# Mutating a minibinder against an HTH arsR-type domain-containing protein

Target sequence: MAPSCRPGGVVPIDRHEATAQATLLKAVADPARLQILNLIRSSPSQEACVCDMTDAVGLSQPTVSHHLKVLIEAGLLRRERRGTWAWFTLVPERLREIALIFG

Starting binder sequence: MTVEEVRAAVREFLRLLESATEEQRYALVGFEGVNLDPDAFMADVDQASREMEEIARSGADGYTPEEALRIVADYIEPPIEILQ

Predicted structure:
Amino acid sequence: MAPSCRPGGVVPIDRHEATAQATLLKAVADPARLQILNLIRSSPSQEACVCDMTDAVGLSQPTVSHHLKVLIEAGLLRRERRGTWAWFTLVPERLREIALIFG
Amino acid sequence: MTVEEVRAAVREFLRLLESATEEQRYALVGFEGVNLDPDAFMADVDQASREMEEIARSGADGYTPEEALRIVADYIEPPIEILQ
């Protein structure tokens, strides 16, 4: 089947979708948050303990915890307490949404 | 919240730590940012306060400096609860 040709060529996203995309991009638009996401994505089970993150990003623990909260509120991470430790896992669907914004 | 209020919260944590049981101290191992050396812990919290104030100043996450310092203080609160 041949691809359809649409008048005008492109349908713009609406303002509500653009706002949601901007909010998601703002959540990742920080060097520390990108380092955290890359660390977790690169780990064997796509999860990491908060202890691994402070060494990787070179920030104090309270500051890393702030960044984790921002990422959780954006839906990019989930927190799970395992005994006395907090573990964070990646939400792959949200990362795919970021990739698709421009893809 | 002010820097002095954050430092007061750290001093309260350190005061409670002086009478902590071994079980309580073991539970603190899970809070990787907690440093049982008082001078080192105060230094870490002072550094966190500066980092959070810079984030607030940048406007990136929408916090005032006072709100950013509250975030640092709230981080200490769970370890204090373990000691009580």

All structures and binding outcomes here are computed predictions, not measurements.

## Mutant 1: E32->V/D61->Y/Y63->F

What is your call on E32->V/D61->Y/Y63->F: keep, cut or indifferent?

Prediction: Cut; modelled binding is far worse, so the starting design remains the reference, the best design so far.

In the reference, binder loop residue D61 forms a salt bridge with target R33 and a hydrogen bond to target H66. Binder Y63 also rests on that histidine, while binder E32 in helix 2 grazes target Q61. The mutant cannot be placed reliably. Losing the salt bridge is a plausible cause, but the three mutations are not tested separately.

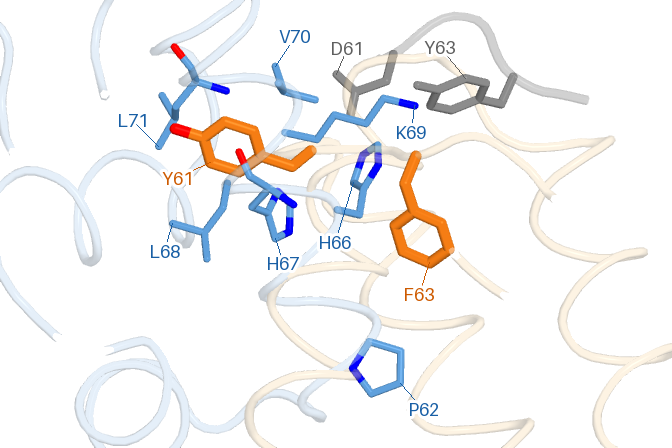
Binder D61->Y/Y63->F overlaid on the earlier pose, with old side chains gray, new ones orange, and target residues, including H66, H67 and V70, blue. Throughout, dashed lines are the polar contacts of just the one model drawn; some don't hold up in repeat predictions, and the text doesn't count them.

## Mutant 2: V45->I

Where does V45->I stand relative to the reference?

Prediction: Ahead in computed binding, and it becomes the new reference.

Binder V45 in helix 3 has no consistent target contact, whereas the larger isoleucine just reaches target P62. Elsewhere, the binder backbone gains hydrogen bonds from G30 to target A86 and from F31 to target R79 and T84. The extra bulk may help indirectly, by settling helix 2 against the target.

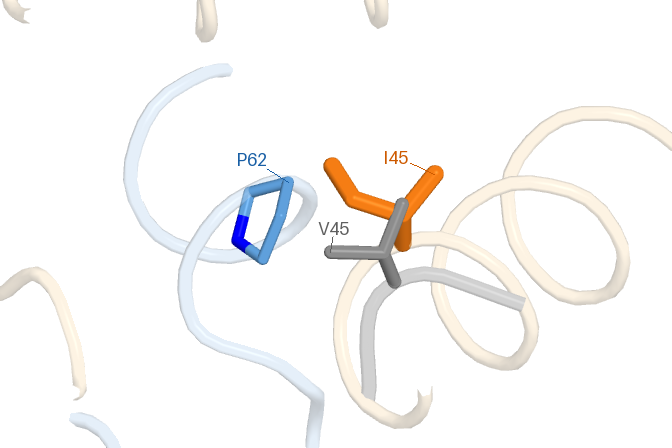
Binder V45->I beside target P62.

## Mutant 3: E32->H

True or false: E32->H strengthens binding.

Prediction: False; binding is expected to weaken, and the reference stays.

In the current reference, binder E32 forms a salt bridge with target R79. Histidine, largely uncharged, only brushes target Q61, S65 and R79. Binder F31 also loses its backbone bond to target T84, and packing on target T63 diminishes. New contacts with target S60 and K69 apparently do not compensate.

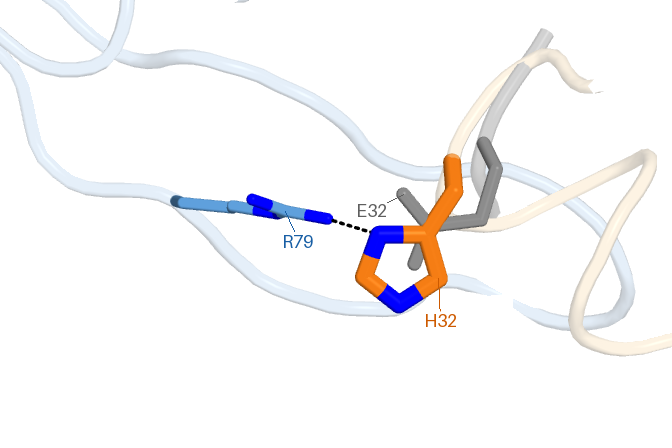
Binder E32->H beside target R79.

## Mutant 4: Q47->H

After Q47->H, does the binder hold the target more or less avidly?

Prediction: Less avidly in the model, so Q47 stays.

Binder Q47 in helix 3 lies against target loop residue S60. Histidine hardly reaches that serine, and binder M52 loses contact with target T63. A flexible amide may follow this loop better than a rigid ring does.

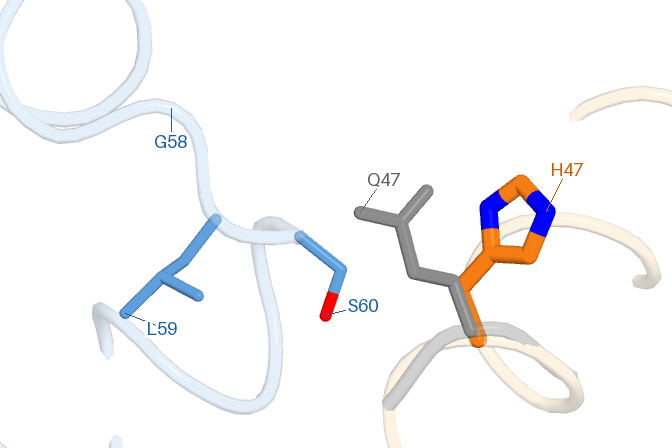
Binder Q47->H with target G58, L59 and S60.

## Mutant 5: I55->Q

Could you say whether I55->Q is likely to hurt the interaction?

Prediction: Yes, it is expected to hurt badly, and I55 is retained.

Binder I55 in helix 3 only skims target T63, H66 and H67, yet the mutant has no dependable bound arrangement. Such light contacts do not explain the loss. Isoleucine may support the binder's own hydrophobic packing in a way that polar glutamine cannot.

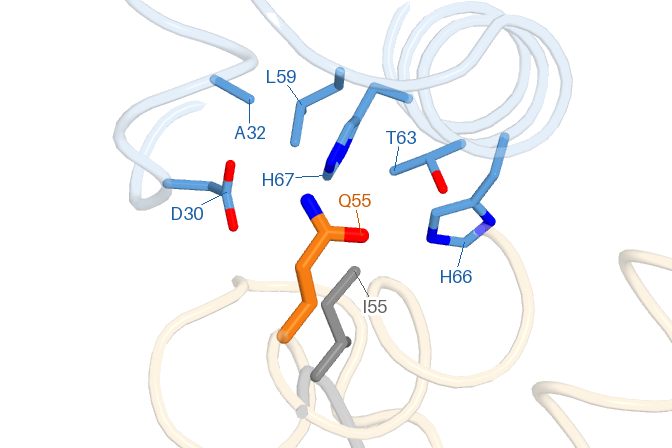
Binder I55->Q overlaid on the earlier pose, near target T63, H66 and H67.

## Mutant 6: G30->V

Keep, cut or indifferent: how do you call G30->V?

Prediction: Cut; computed binding worsens.

Binder G30 in helix 2 makes a backbone-to-backbone hydrogen bond with target strand residue A86. Valine instead leans on target T84. Despite new contacts with target Q61 and S60, binder F31 loses its backbone bond to target T84, and binder E32 its salt bridge. Glycine probably lets the backbones approach more closely than a branched residue allows.

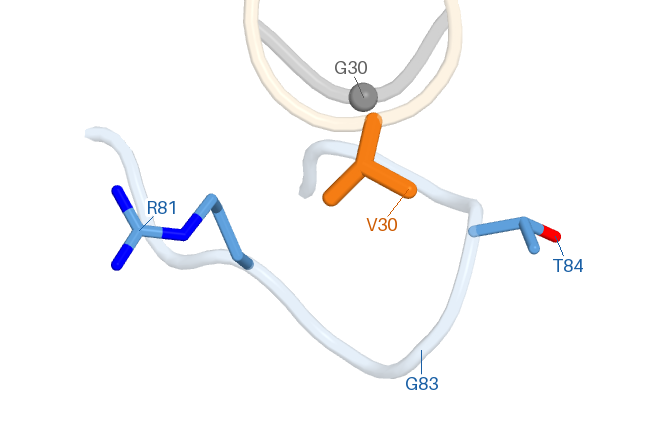
Binder G30->V near target R81, G83 and T84, with the old binder overlaid on the new pose.

## Mutant 7: I71->F

How does I71->F compare with the reference in binding the target?

Prediction: About level in modelled binding, so I71 remains.

Both side chains at this position in binder helix 4 rest against target H66. The site seems to accept either an aliphatic or an aromatic group, with no evident reward for the ring.

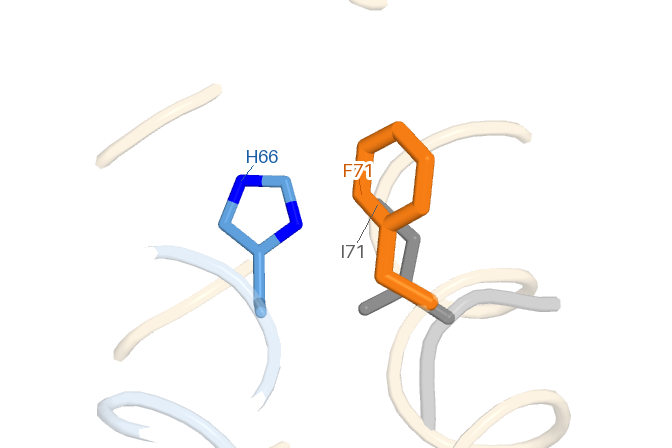
Binder I71->F beside target H66.

## Mutant 8: E32->I/I55->E/Y75->H

True or false: E32->I/I55->E/Y75->H tightens binding.

Prediction: False; predicted binding is far weaker, and none of these mutations is kept.

In the reference, binder E32 pairs with target R79, binder I55 lightly meets target T63, H66 and H67, and binder Y75 in helix 4 covers target Q61, P62 and S65. No trustworthy complex emerges for the mutant. Given mutant 5, a charge at position 55 is suspect, but the lost salt bridge and smaller ring could also contribute.

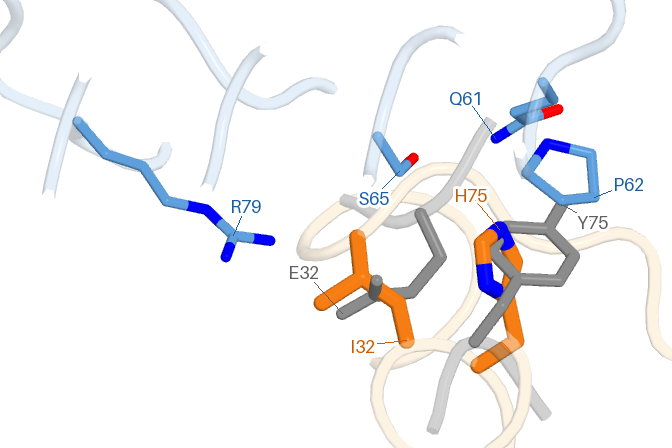
Binder Y75->H/E32->I with target Q61, P62, S65 and R79.

## Mutant 9: M52->E

Does M52->E make binding more or less avid?

Prediction: Much less avid, as computed; the reference keeps M52.

Binder M52 in helix 3 nestles against T63 and H66 on a target helix. With glutamate, the model finds no convincing placement. Burying a charge where a pliable, nonpolar side chain fits is probably costly.

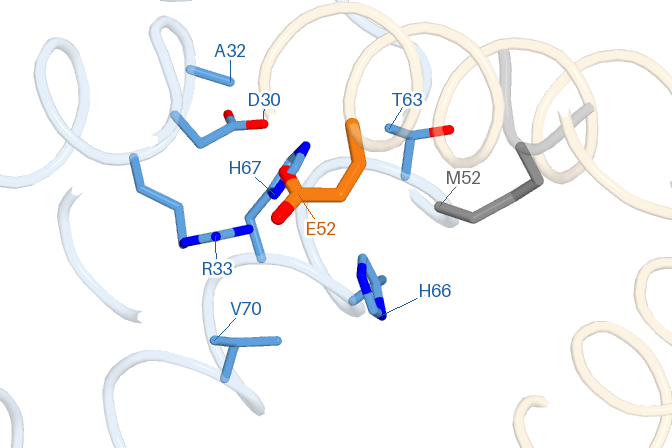
Binder M52->E overlaid on the earlier pose, near target R33, T63, H66 and H67.

## Mutant 10: G33->Y

Is G33->Y likely to harm the interaction?

Prediction: Yes, modelled binding suffers, so G33 stays.

Binder loop residue G33 grazes target V50 and Q61. Tyrosine makes fuller contact with that glutamine, and binder Y75 gains a hydrogen bond to it. However, binder G30 and F31 lose their backbone bonds to target A86, R79 and T84. The bulky ring may push that stretch out of alignment.

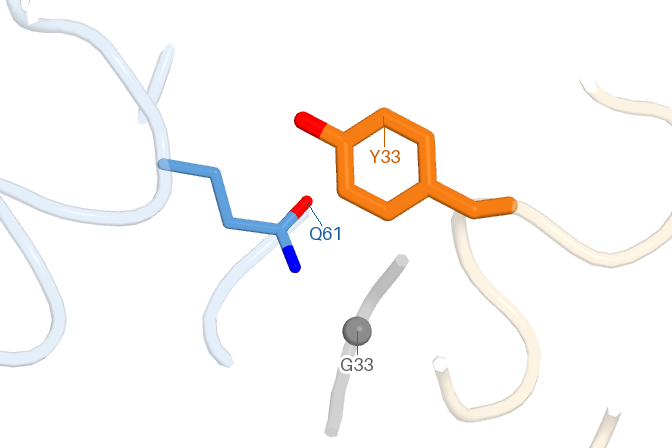
Binder G33->Y beside target Q61, with the old binder overlaid on the new pose.

## Mutant 11: E51->K

Give a call on E51->K: keep, cut or indifferent?

Prediction: Cut; expected binding falls sharply.

Binder E51 in helix 3 sits against target L59 and T63 and hydrogen-bonds to target T63 and S60, including the serine's backbone. The lysine mutant has no reliable docked position. A carboxylate can accept bonds from hydroxyls and a backbone amide, whereas lysine's charged amine can only donate, which likely explains the loss.

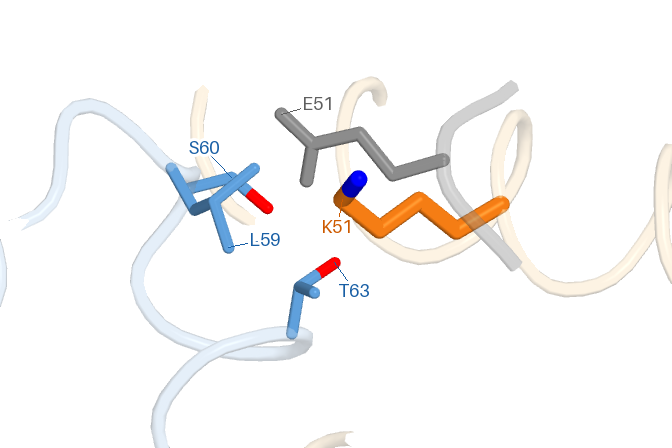
Binder E51->K overlaid on the earlier pose, with target L59, S60 and T63.

## Mutant 12: F31->L/E32->H/A48->G

Where would you place F31->L/E32->H/A48->G relative to the reference?

Prediction: Far ahead in computed binding, and all three mutations enter the reference.

Binder F31 contacts target R79, R81, T84 and W85, while its leucine replacement shows no persistent contact in this model. Binder position 32 trades the salt bridge with target R79 for a backbone hydrogen bond to target Q61. In binder helix 3, A48 rests on target P62, whereas G48 bonds through its backbone to target S60. Binder D44 also engages target S60 and Q61, and binder I45 settles onto target P62.

Removing the methyl group at position 48 may let helix 3 sit closer, but no single mutation can be credited. E32->H alone is unfavorable in mutant 3, so here its cost is either outweighed or altered by its companions.

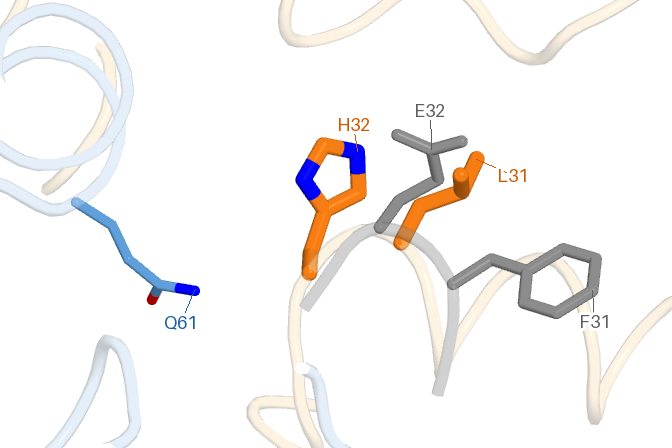
Binder F31->L/E32->H near target Q61, with the old binder overlaid on the new pose.

## Mutant 13: V72->W

True or false: V72->W improves binding.

Prediction: False; modelled binding is much weaker, and V72 stays.

Binder V72 in helix 4 just reaches target P62. Tryptophan presses on that proline, and new bonds form to target W85 and K69. Yet binder I45, M52 and Y75 lose their packing on target P62, T63 and S65, respectively. The large indole may act as a wedge in the central interface.

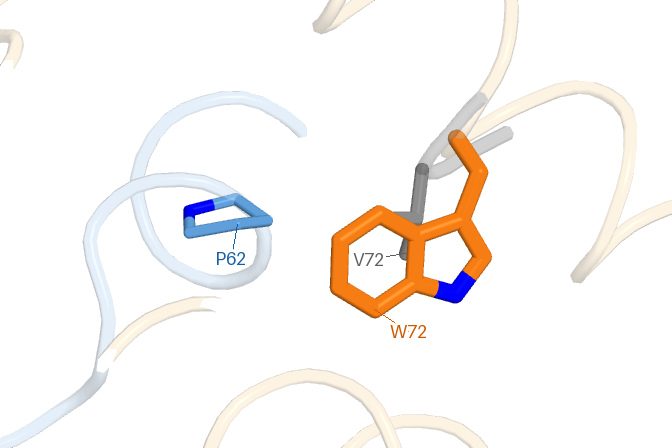
Binder V72->W beside target P62.

## Mutant 14: H32->Y

After H32->Y, is the target bound more or less avidly?

Prediction: More avidly, the model suggests, and this mutant becomes the reference.

Binder H32 makes a backbone hydrogen bond to target Q61, whereas tyrosine merely brushes target V50, Q61 and R79. These local contacts do not explain the gain. Binder V72 now rests on target P62, so a small shift in seating may contribute.

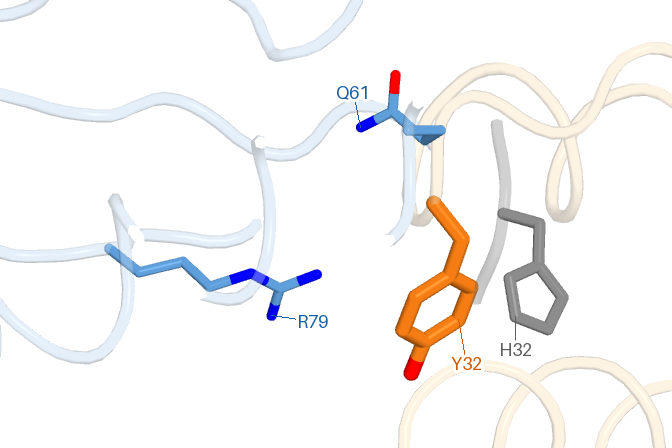
Binder H32->Y with target Q61 and R79.

## Mutant 15: L31->Q/Y32->F/N35->E

Would you expect L31->Q/Y32->F/N35->E to hurt the interaction?

Prediction: Yes, computed binding drops steeply, and the reference is unchanged.

In this reference, binder L31 lies against target R81, T84, W85 and A86, with backbone bonds to target R79 and T84. Glutamine retains only a faint contact with target T84, and binder G30 loses its bond to target A86. Binder F32 and Y75 gain hydrogen bonds to target Q61, while binder loop position 35 has no lasting contact either way. Losing the hydrophobic leucine is the likeliest cause, though it is not isolated.

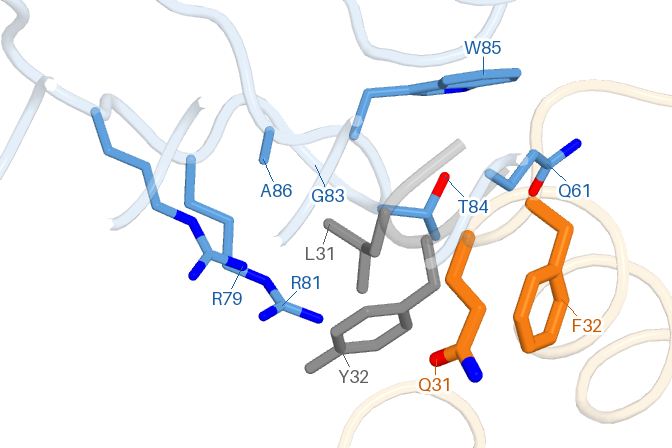
Binder L31->Q/Y32->F with target Q61, R79, R81, T84, W85 and A86.

## Mutant 16: Y26->Q

What about Y26->Q: keep, cut or indifferent?

Prediction: Indifferent; predicted binding is essentially flat, so Y26 remains.

Tyrosine and glutamine at this position in binder helix 2 both only graze target T84. The site appears too peripheral for this exchange to matter.

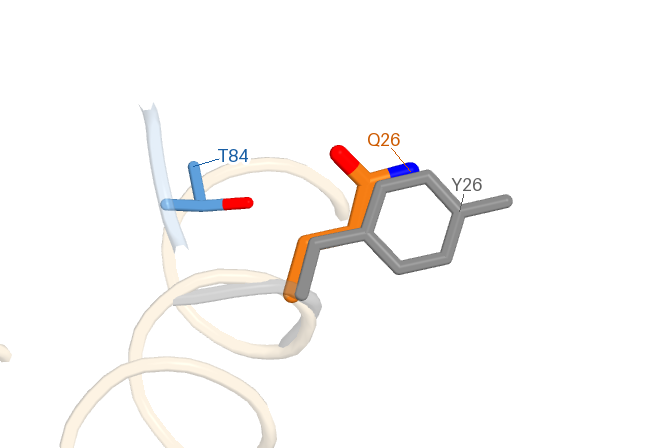
Binder Y26->Q beside target T84.

## The best design and what the target wants

The best design is mutant 14, which carries F31->L/E32->Y/V45->I/A48->G relative to the start. It is predicted to bind far better than the start, with a confidently modelled interface.

Final binder sequence: MTVEEVRAAVREFLRLLESATEEQRYALVGLYGVNLDPDAFMADIDQGSREMEEIARSGADGYTPEEALRIVADYIEPPIEILQ

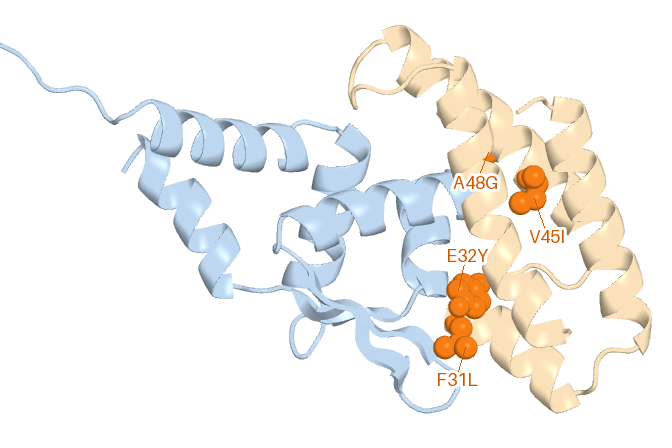
The whole final complex, with the target pale blue, the binder pale orange, and side chains that differ from the start as orange spheres.

The predictions favor a close fit between binder helix 3 and target residues L59 to T63. On the binder, that means a hydrogen-bond acceptor at E51, polar side chains at D44 and Q47, and hydrophobic I45. Glycine at 48 belongs to the best combination, although it is never tested alone.

Around target H66, they favor nonpolar binder residues at 52 and 55, and either isoleucine or phenylalanine at 71. Binder Y63 adds aromatic packing there, as binder Y75 does near target P62, and binder D61 offers an acid to target R33. The individual contributions of these last three are untested.

Along target R79 to A86, they favor backbone hydrogen bonding, with binder glycines at 30 and 33 and a hydrophobic residue at 31. At binder position 32, tyrosine is preferred to histidine, and the best design needs no salt bridge there.

The predictions argue against lysine at binder position 51, histidine at 47, charge at 52, polarity at 55 and probably 31, and added bulk at 30, 33 or 72. A larger side chain can win a local contact and still lower predicted binding when other parts of the interface lose theirs.